# Fitting a minibinder to an ankyrin repeat protein

The target is an ankyrin repeat domain-containing protein from Flavobacteriaceae: MNRKKFLQQNLFLGSTMILAPSVLLAQDKIDQETVFNSELILEFVFAAHKSLEETKKILEKYPLLLNCTSQFKKGDFETAVGGASHMGRRDIADYLIGKGARLDIFNYAFLGYDDFIKKMVEDYPHFLNSYGPHGFTLLHHAQVGKRTELAEWLQSKGLTEKMFKGVFG

The starting design is a 68-residue minibinder: MSLEEEIEELEEENAELLDMFVDIFLEQIESDGPGDADLPPEVDKELRKIFKAKIKVKREIKRLERML

Structure prediction before any mutation:
């Protein structure tokens, strides 16, 4: 389904699903939760792709979301700093890092730790073909981080894909 | 249609919705280059529609999985 067709059909899917809510759960908003609601985690991670203001608002209310990961589809896990990184949002990434966010190698490629990334790939050659959220590669992260030398180095090692499609089915 | 088949169709729809996110993200990165500006309001509106649809699809998958 392409984006235009989706936007046209959005109300139909929503109407169908809305007509099936469990109205018998009069207390569904009150139950004591031992974990964050997955929709709240997804909302936070989604905000970190596009809005520093929304990211701050949610995290200030729920500080423990900082390192929570959302599953966008089966197996495709992403943190807020992960979303900020592949979108090239240095302002959002810096905010989250200032709060103590944990980082992965894709974040390091975005942030400009070029020598660390090169060392990791040299020591563990399979990292060259690793993928982050949604299938975004080290090459993509280097490019959005404006790491031109690192991006060229990765290409010289054979990595030309910005995203590995279909890795999550 | 069986419950398993309904879940599979919803998983495919969920994957298509993710592809729409990614397409929009890449279009914005390429048109303006990487930067800290928030997305234009019309693009943000499209993303929010896709987000709402993903929430609904994920809820329905979870509901059907409980019936297995």
């Amino acid at each position: 389904m392409n984006r235009k067709k989706f936007l046209q059909q959005n109300l139909f899917l929503g109407s169908t699903m809305i007509l099936a809510p469990s109205v018998l759960l009069a207390q569904d908003k009150i139950d004591q939760e031992t974990v964050f609601n997955s929709e709240l985690i997804l909302e936070f991670v989604f905000a970190a792709h596009k809005s520093l203001e929304e990211t701050k608002k949610i995290l200030e209310k729920y500080p423990l979301l900082l390192n929570c990961t959302s599953q966008f589809k089966k197996g495709d896990f992403e943190t807020a700093v992960g979303g900020a990184s592949h979108m090239g949002r240095r302002d959002i990434a810096d905010y989250l890092i200032g709060k103590g966010a944990r980082l992965d190698i894709f974040n390091y490629a975005f942030l400009g730790y070029d020598d660390f990334i090169k060392k990791m790939v040299e020591d563990y050659p399979h990292f060259l073909n690793s993928y982050g959220p949604h299938g975004f590669t080290l090459l993509h992260h280097a490019q959005v981080g404006k790491r031109t030398e690192l991006a060229e180095w990765l290409q010289s090692k054979g990595l030309t894909e910005k995203m590995f499609k279909g890795v999550f089915g | 249609m069986s419950l398993e088949e309904e879940i599979e169709e919803l998983e495919e729809e969920n994957a298509e919705l993710l592809d729409m996110f990614v397409d929009i993200f890449l279009e914005q990165i390429e048109s303006d280059g990487p930067g800290d500006a928030d997305l234009p309001p019309e693009v943000d509106k499209e993303l929010r529609k896709i987000f709402k649809a993903k929430i609904k699809v994920k809820r329905e998958i979870k509901r059907l999985e409980r019936m297995l």

The binder consists of two helices joined by a loop. Helix 1 lies across the target's F46, F72, M87 and several histidines, and also touches its N-terminal segment. The loop passes the target's R89, while helix 2 meets its E39, L42 and K50.

All structures and binding outcomes here are computed, not measured. Each mutant is made from the best design so far and compared with it.

## Around the edges of the site

Binder E27 forms a salt bridge with target R3, and binder R59 forms another with target E39. Would a mutant carrying E27Y and R59H improve the design?

Prediction: No, a large setback. Neither new side chain finds a steady partner, and the binder shifts, losing contacts with target M1, F6 and K73. Removing two charge pairs may be responsible, but this mutant cannot separate the changes.

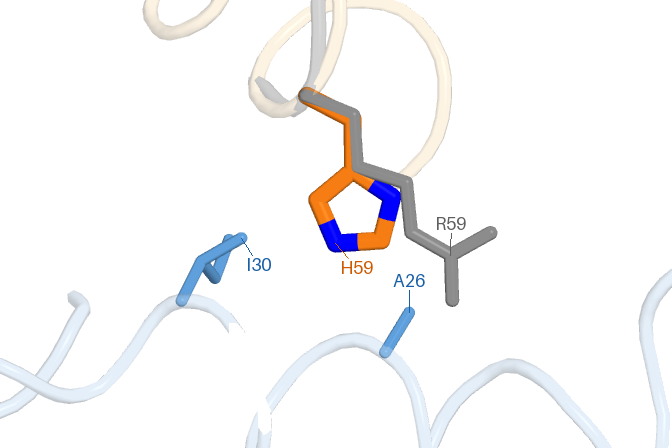
R59H near target A26 and I30, with the old binder laid onto the new pose; the old side chain is gray, the new one orange and target residues blue. Here and below, any dashes link polar atoms that lie close in one sampled model; the discussion ignores those that don't recur across predictions.

In the binder's loop, G35 only grazes target G88 and R89. What's the likely effect of G35Y?

Prediction: Likely a loss in binding. The tyrosine rests against target G88 and K146, and the backbone hydrogen bonding to target R89 moves from binder D36 to its neighbors. Glycine's flexibility may be worth more than the added contact.

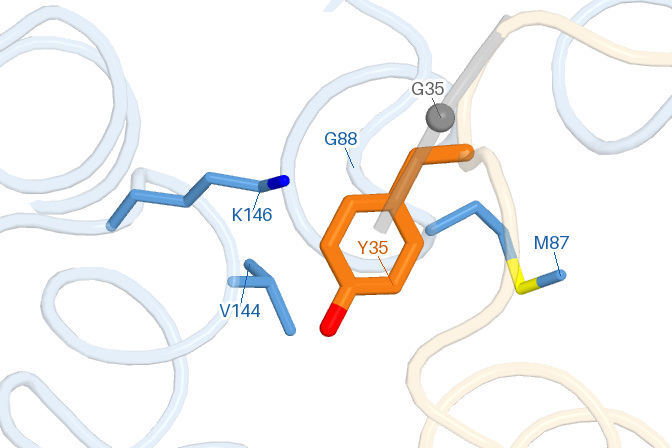
G35Y with target M87, G88, V144 and K146.

Binder K54 lies against target F72 and hydrogen-bonds to its backbone. Does K54R undermine what the design already does well?

Prediction: Yes, severely. Arginine keeps the hydrogen bond but loses the packing, and binder N14 loses its own bond to target F72. The charge is unchanged, so lysine's slimmer shape probably matters.

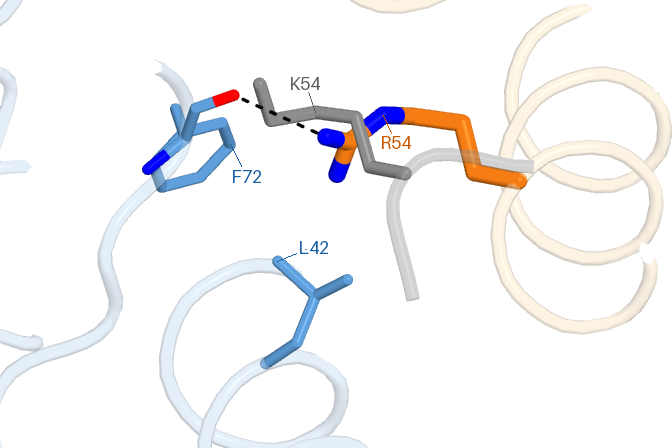
K54R beside target L42 and F72.

E27Q puts a neutral amide where binder E27 pairs with target R3. Does the binder hold on any differently?

Prediction: Not really. The salt bridge disappears, the binder shifts, and contacts with target M1 and F6 drop away. That bridge seems dispensable, which points to the tyrosine or R59H as a cause of the earlier setback.

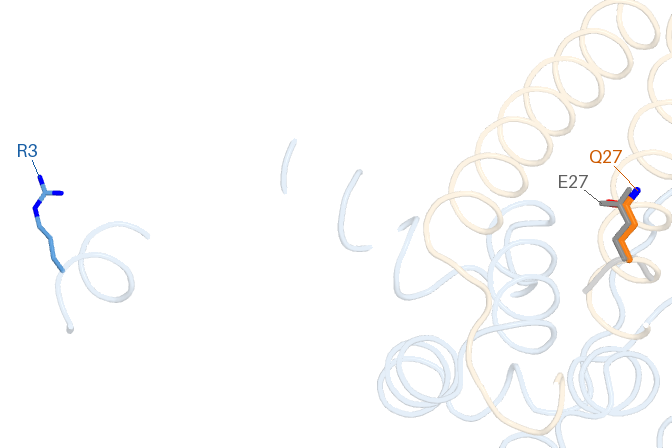
E27Q with target R3.

## Along helix 1

Binder L26 sits against target F136. Does binding get worse or better with L26I?

Prediction: Better, most likely. Isoleucine keeps target F136 and also reaches M163, although contacts with target M1 are lost. Branching closer to the backbone may suit this hydrophobic patch. L26I is carried forward.

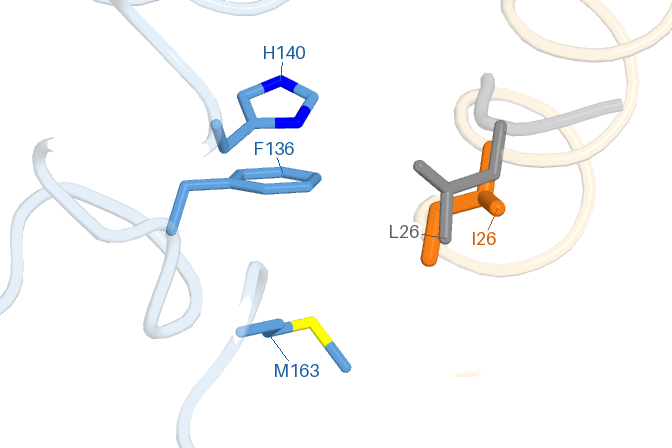
L26I among target F136, H140 and M163.

Binder D32 has no steady contact with the target. Would swapping the best design so far for its D32Q mutant be an improvement?

Prediction: No, a major setback. Glutamine just brushes target M87, while the binder shifts and loses packing on target K73 and a hydrogen bond to F72. The local contacts do not explain so large an effect.

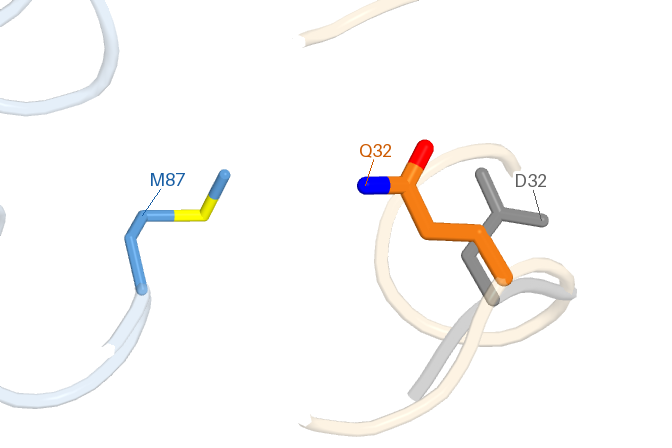
D32Q near target M87, with the old binder laid onto the new pose.

Binder F25 nestles among target H49, H86 and M87. What's the likely effect of F25H?

Prediction: Likely weaker binding. Of those three partners, histidine keeps only M87. A smaller, more polar ring probably fills this space less well.

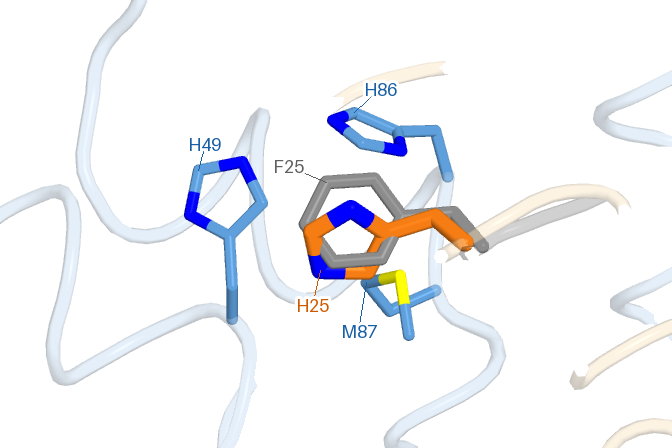
F25H with target H49, H86 and M87.

## Helix 2 and the loop

Binder I55 leans on target E39. Does I55M undermine the best design so far?

Prediction: No, it keeps pace. Methionine touches target L42 as well as E39, but the extra reach brings no clear benefit, perhaps because a flexible chain costs more to hold still. Isoleucine stays.

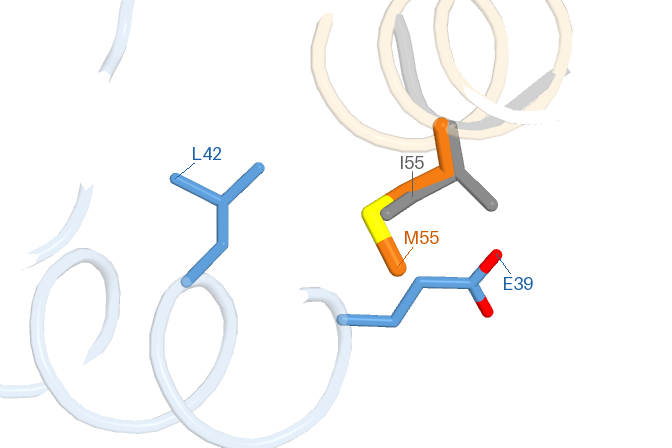
I55M with target E39 and L42, the old and new binders overlaid.

K54S shortens the binder lysine that both rests on and hydrogen-bonds to target F72. Does the binder's hold change?

Prediction: Yes, it loses hold. Serine makes no steady contact, and binder N14 again loses its bond to target F72. New polar contacts elsewhere, with target K73 and S38, do not compensate. Both replacements suggest that lysine's combination of reach and packing matters.

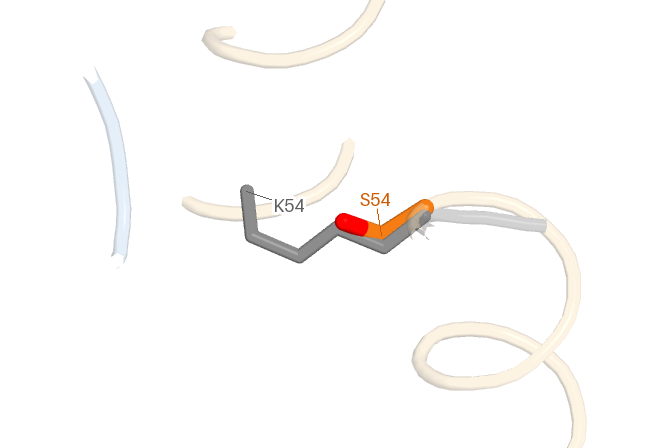
K54S with the binders overlaid and no target residue near enough to draw.

Binder D38 forms a salt bridge with target R89. Is binding worse or better with D38E?

Prediction: Most likely neither. Glutamate makes the same bridge, and the flexible arginine can presumably accommodate the extra length. The design keeps aspartate.

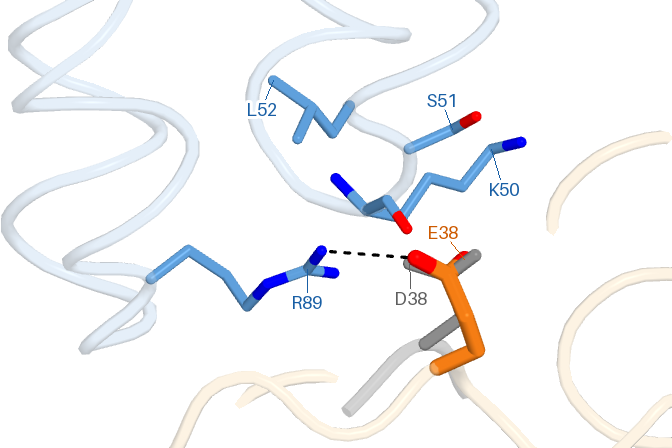
D38E with target K50, S51, L52 and R89, the binders overlaid.

## The central face and its rim

Binder I29 now lies against target M87 and V144. Would I29G improve the design?

Prediction: No, a large setback. Glycine only skims target H86, H140 and V144, and the binder shifts. The likely costs are the missing hydrophobic side chain and glycine's tendency to loosen a helix.

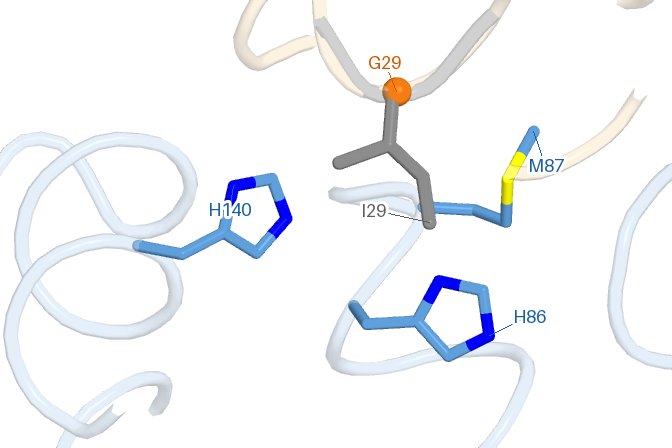
I29G with target H86, M87 and H140, the binders overlaid.

Binder F51 contacts target L42, E43 and F46. What should we expect from F51Y?

Prediction: Likely a large loss in binding. Tyrosine keeps target L42 and E43 but loses F46. Making room for the hydroxyl may pull the ring away from its aromatic partner.

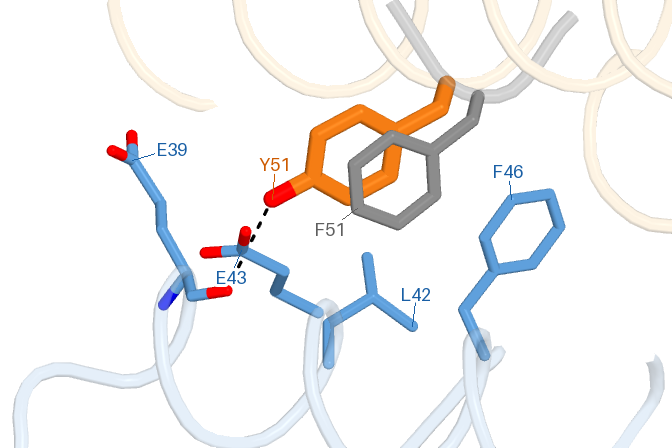
F51Y among target E39, L42, E43 and F46.

Binder A15 touches target K73, while binder R48 pairs with target E54 and sits near the like-charged K50. Do A15W and R48W together undermine the design?

Prediction: Yes, badly. Binder W15 spreads over target Q71, F72 and K73, but binder W48 has no steady partner. The pose shifts, and binder L18 loses target K73 and H134. Crowding at position 15, the lost salt bridge, or both could be responsible.

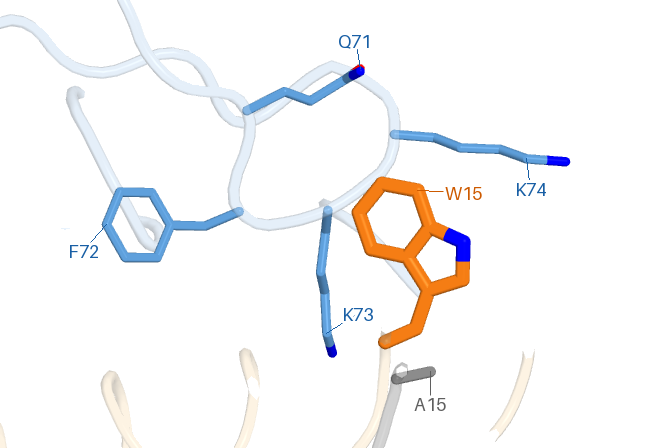
A15W with target Q71, F72, K73 and K74, the binders overlaid.

Binder E30 lightly touches target K162. Binder D36 hydrogen-bonds to the backbone of target R90 and D91, and through its own backbone to R89. With E30I and D36M, does the binder hold on differently?

Prediction: Yes, far less well. It adopts a different pose, with binder I30 against target M163 and binder M36 just grazing target M87. Losing the loop's hydrogen bonds is a plausible cause, though neither change is isolated.

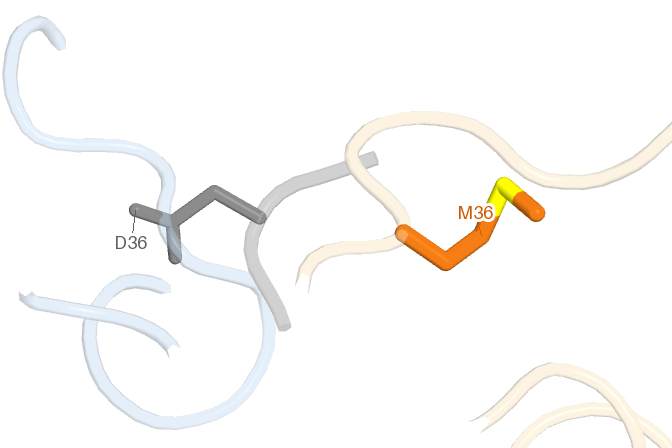
D36M with the binders overlaid and no target residue within drawing range.

Binder F21 rests against target F46 and F72. Does F21Y make binding worse or better?

Prediction: Much worse, most likely. Tyrosine keeps both partners, but other binder residues lose packing on target H86, F72 and L42. A hydroxyl in this aromatic cluster may disturb the surrounding fit.

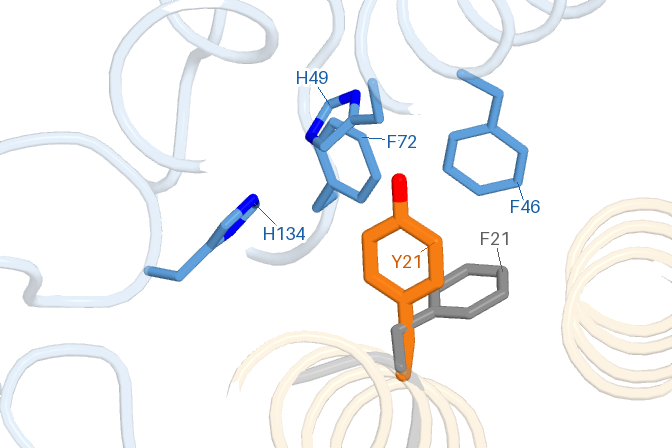
F21Y with target F46, H49, F72 and H134, the binders overlaid.

Binder A15 touches target K73, and binder F25 meets target H49, H86 and M87. Would a mutant with A15S and F25W be an improvement?

Prediction: Yes, an improvement. Serine keeps the contact with target K73 and adds a hydrogen bond to it. Tryptophan retains all three partners and extends to target H134. Either addition could explain the gain, and both changes are carried forward alongside L26I.

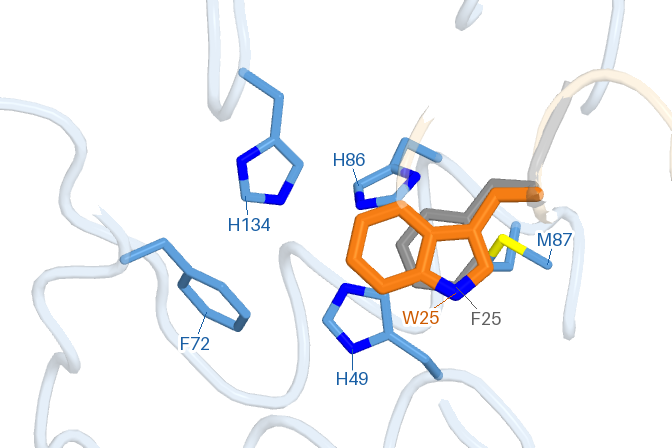
F25W among target H49, F72, H86, M87 and H134.

Binder D36 ties the loop to target R89, R90 and D91. What's the likely effect of D36E?

Prediction: Likely a loss in binding. Only the bond from its backbone to target R89 survives. One extra carbon probably carries the carboxylate past the target's backbone groups, which cannot adjust as a long side chain can.

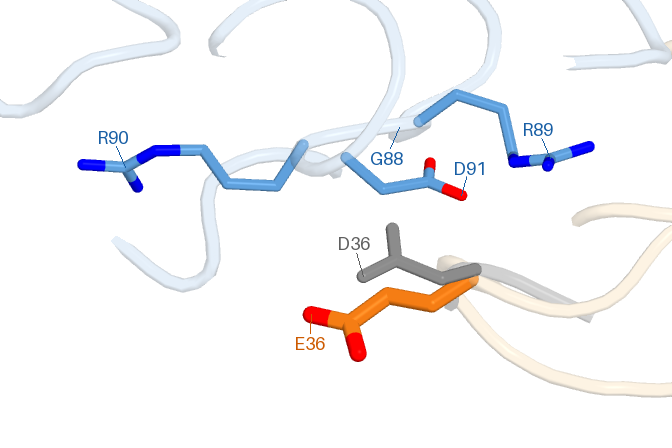
D36E beside target G88, R89, R90 and D91.

Binder L18 touches target F72, K73 and H134, and binder I55 touches target E39. Do L18V and I55L undermine the best design so far?

Prediction: No, the mutant keeps pace. Valine no longer reaches target H134, while leucine still meets E39. Binder K58 loses its contacts, but binder D19 gains a salt bridge with target K73, so the effects may offset one another. Neither change is kept.

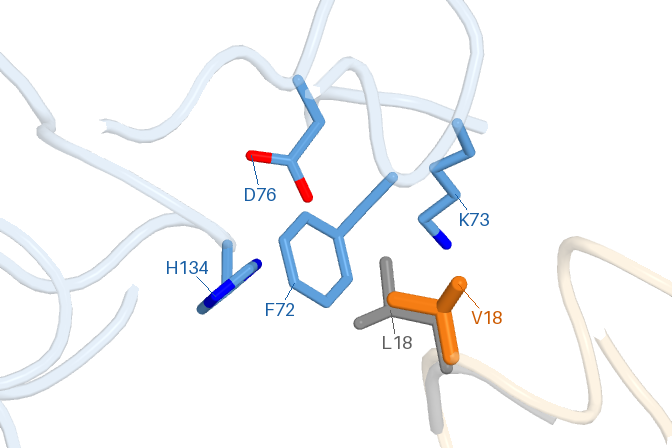
L18V with target F72, K73, D76 and H134.

With tryptophan now one helical turn away, binder F21 still lies against target F46 and F72. Does F21Y alter the binder's hold in this setting?

Prediction: Yes, it loses hold. Tyrosine touches the same two rings, so the contacts do not explain the loss. The cost of burying a hydroxyl would fit both F21Y mutants.

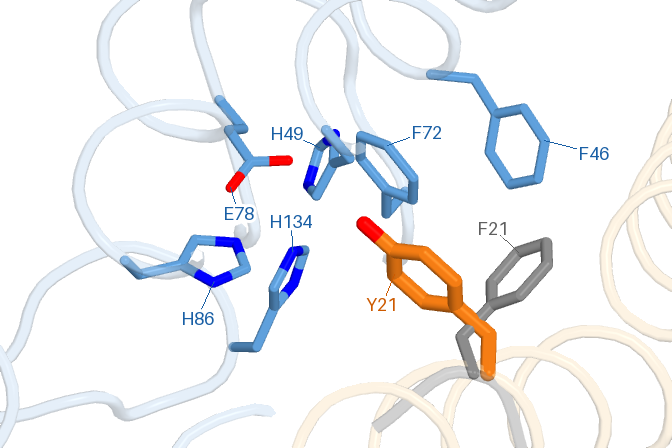
F21Y with target F46, H49, F72, E78, H86 and H134.

## The whole interface

The best design overall carries A15S, F25W and L26I. It is predicted to bind far better than the start, with a confidently modelled interface.

Its sequence is: MSLEEEIEELEEENSELLDMFVDIWIEQIESDGPGDADLPPEVDKELRKIFKAKIKVKREIKRLERML

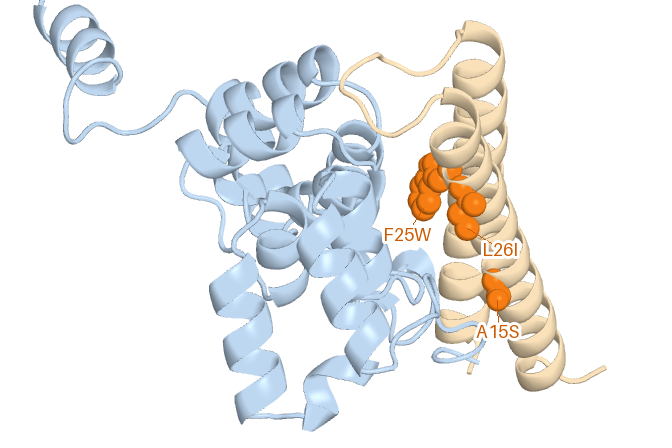
The final complex, with the target pale blue, the binder pale orange and side chains that differ from the start as orange spheres.

The predictions favor a hydrophobic center with closely fitted shapes. That means phenylalanines at binder positions 21 and 51 against target F46, a large aromatic ring at 25 among the target's histidines, isoleucine at 26 against target F136, and isoleucine at 29 against target M87 and V144.

Around that center, they favor polar side chains of a particular length: binder K54 at target F72, and binder D36 at the backbone of target R90 and D91. The best design also has a small serine at 15 bonded to target K73, and keeps binder R48 and R59 opposite target glutamates, though these three positions are only tested alongside other changes. Binder positions 18, 27, 38 and 55 appear to tolerate conservative replacements.

The predictions argue against adding hydroxyls at binder positions 21 and 51, shrinking 25 or 29, lengthening 36, and replacing K54 with arginine or serine. They also favor keeping binder D32 and G35, even though these make little or no contact with the target.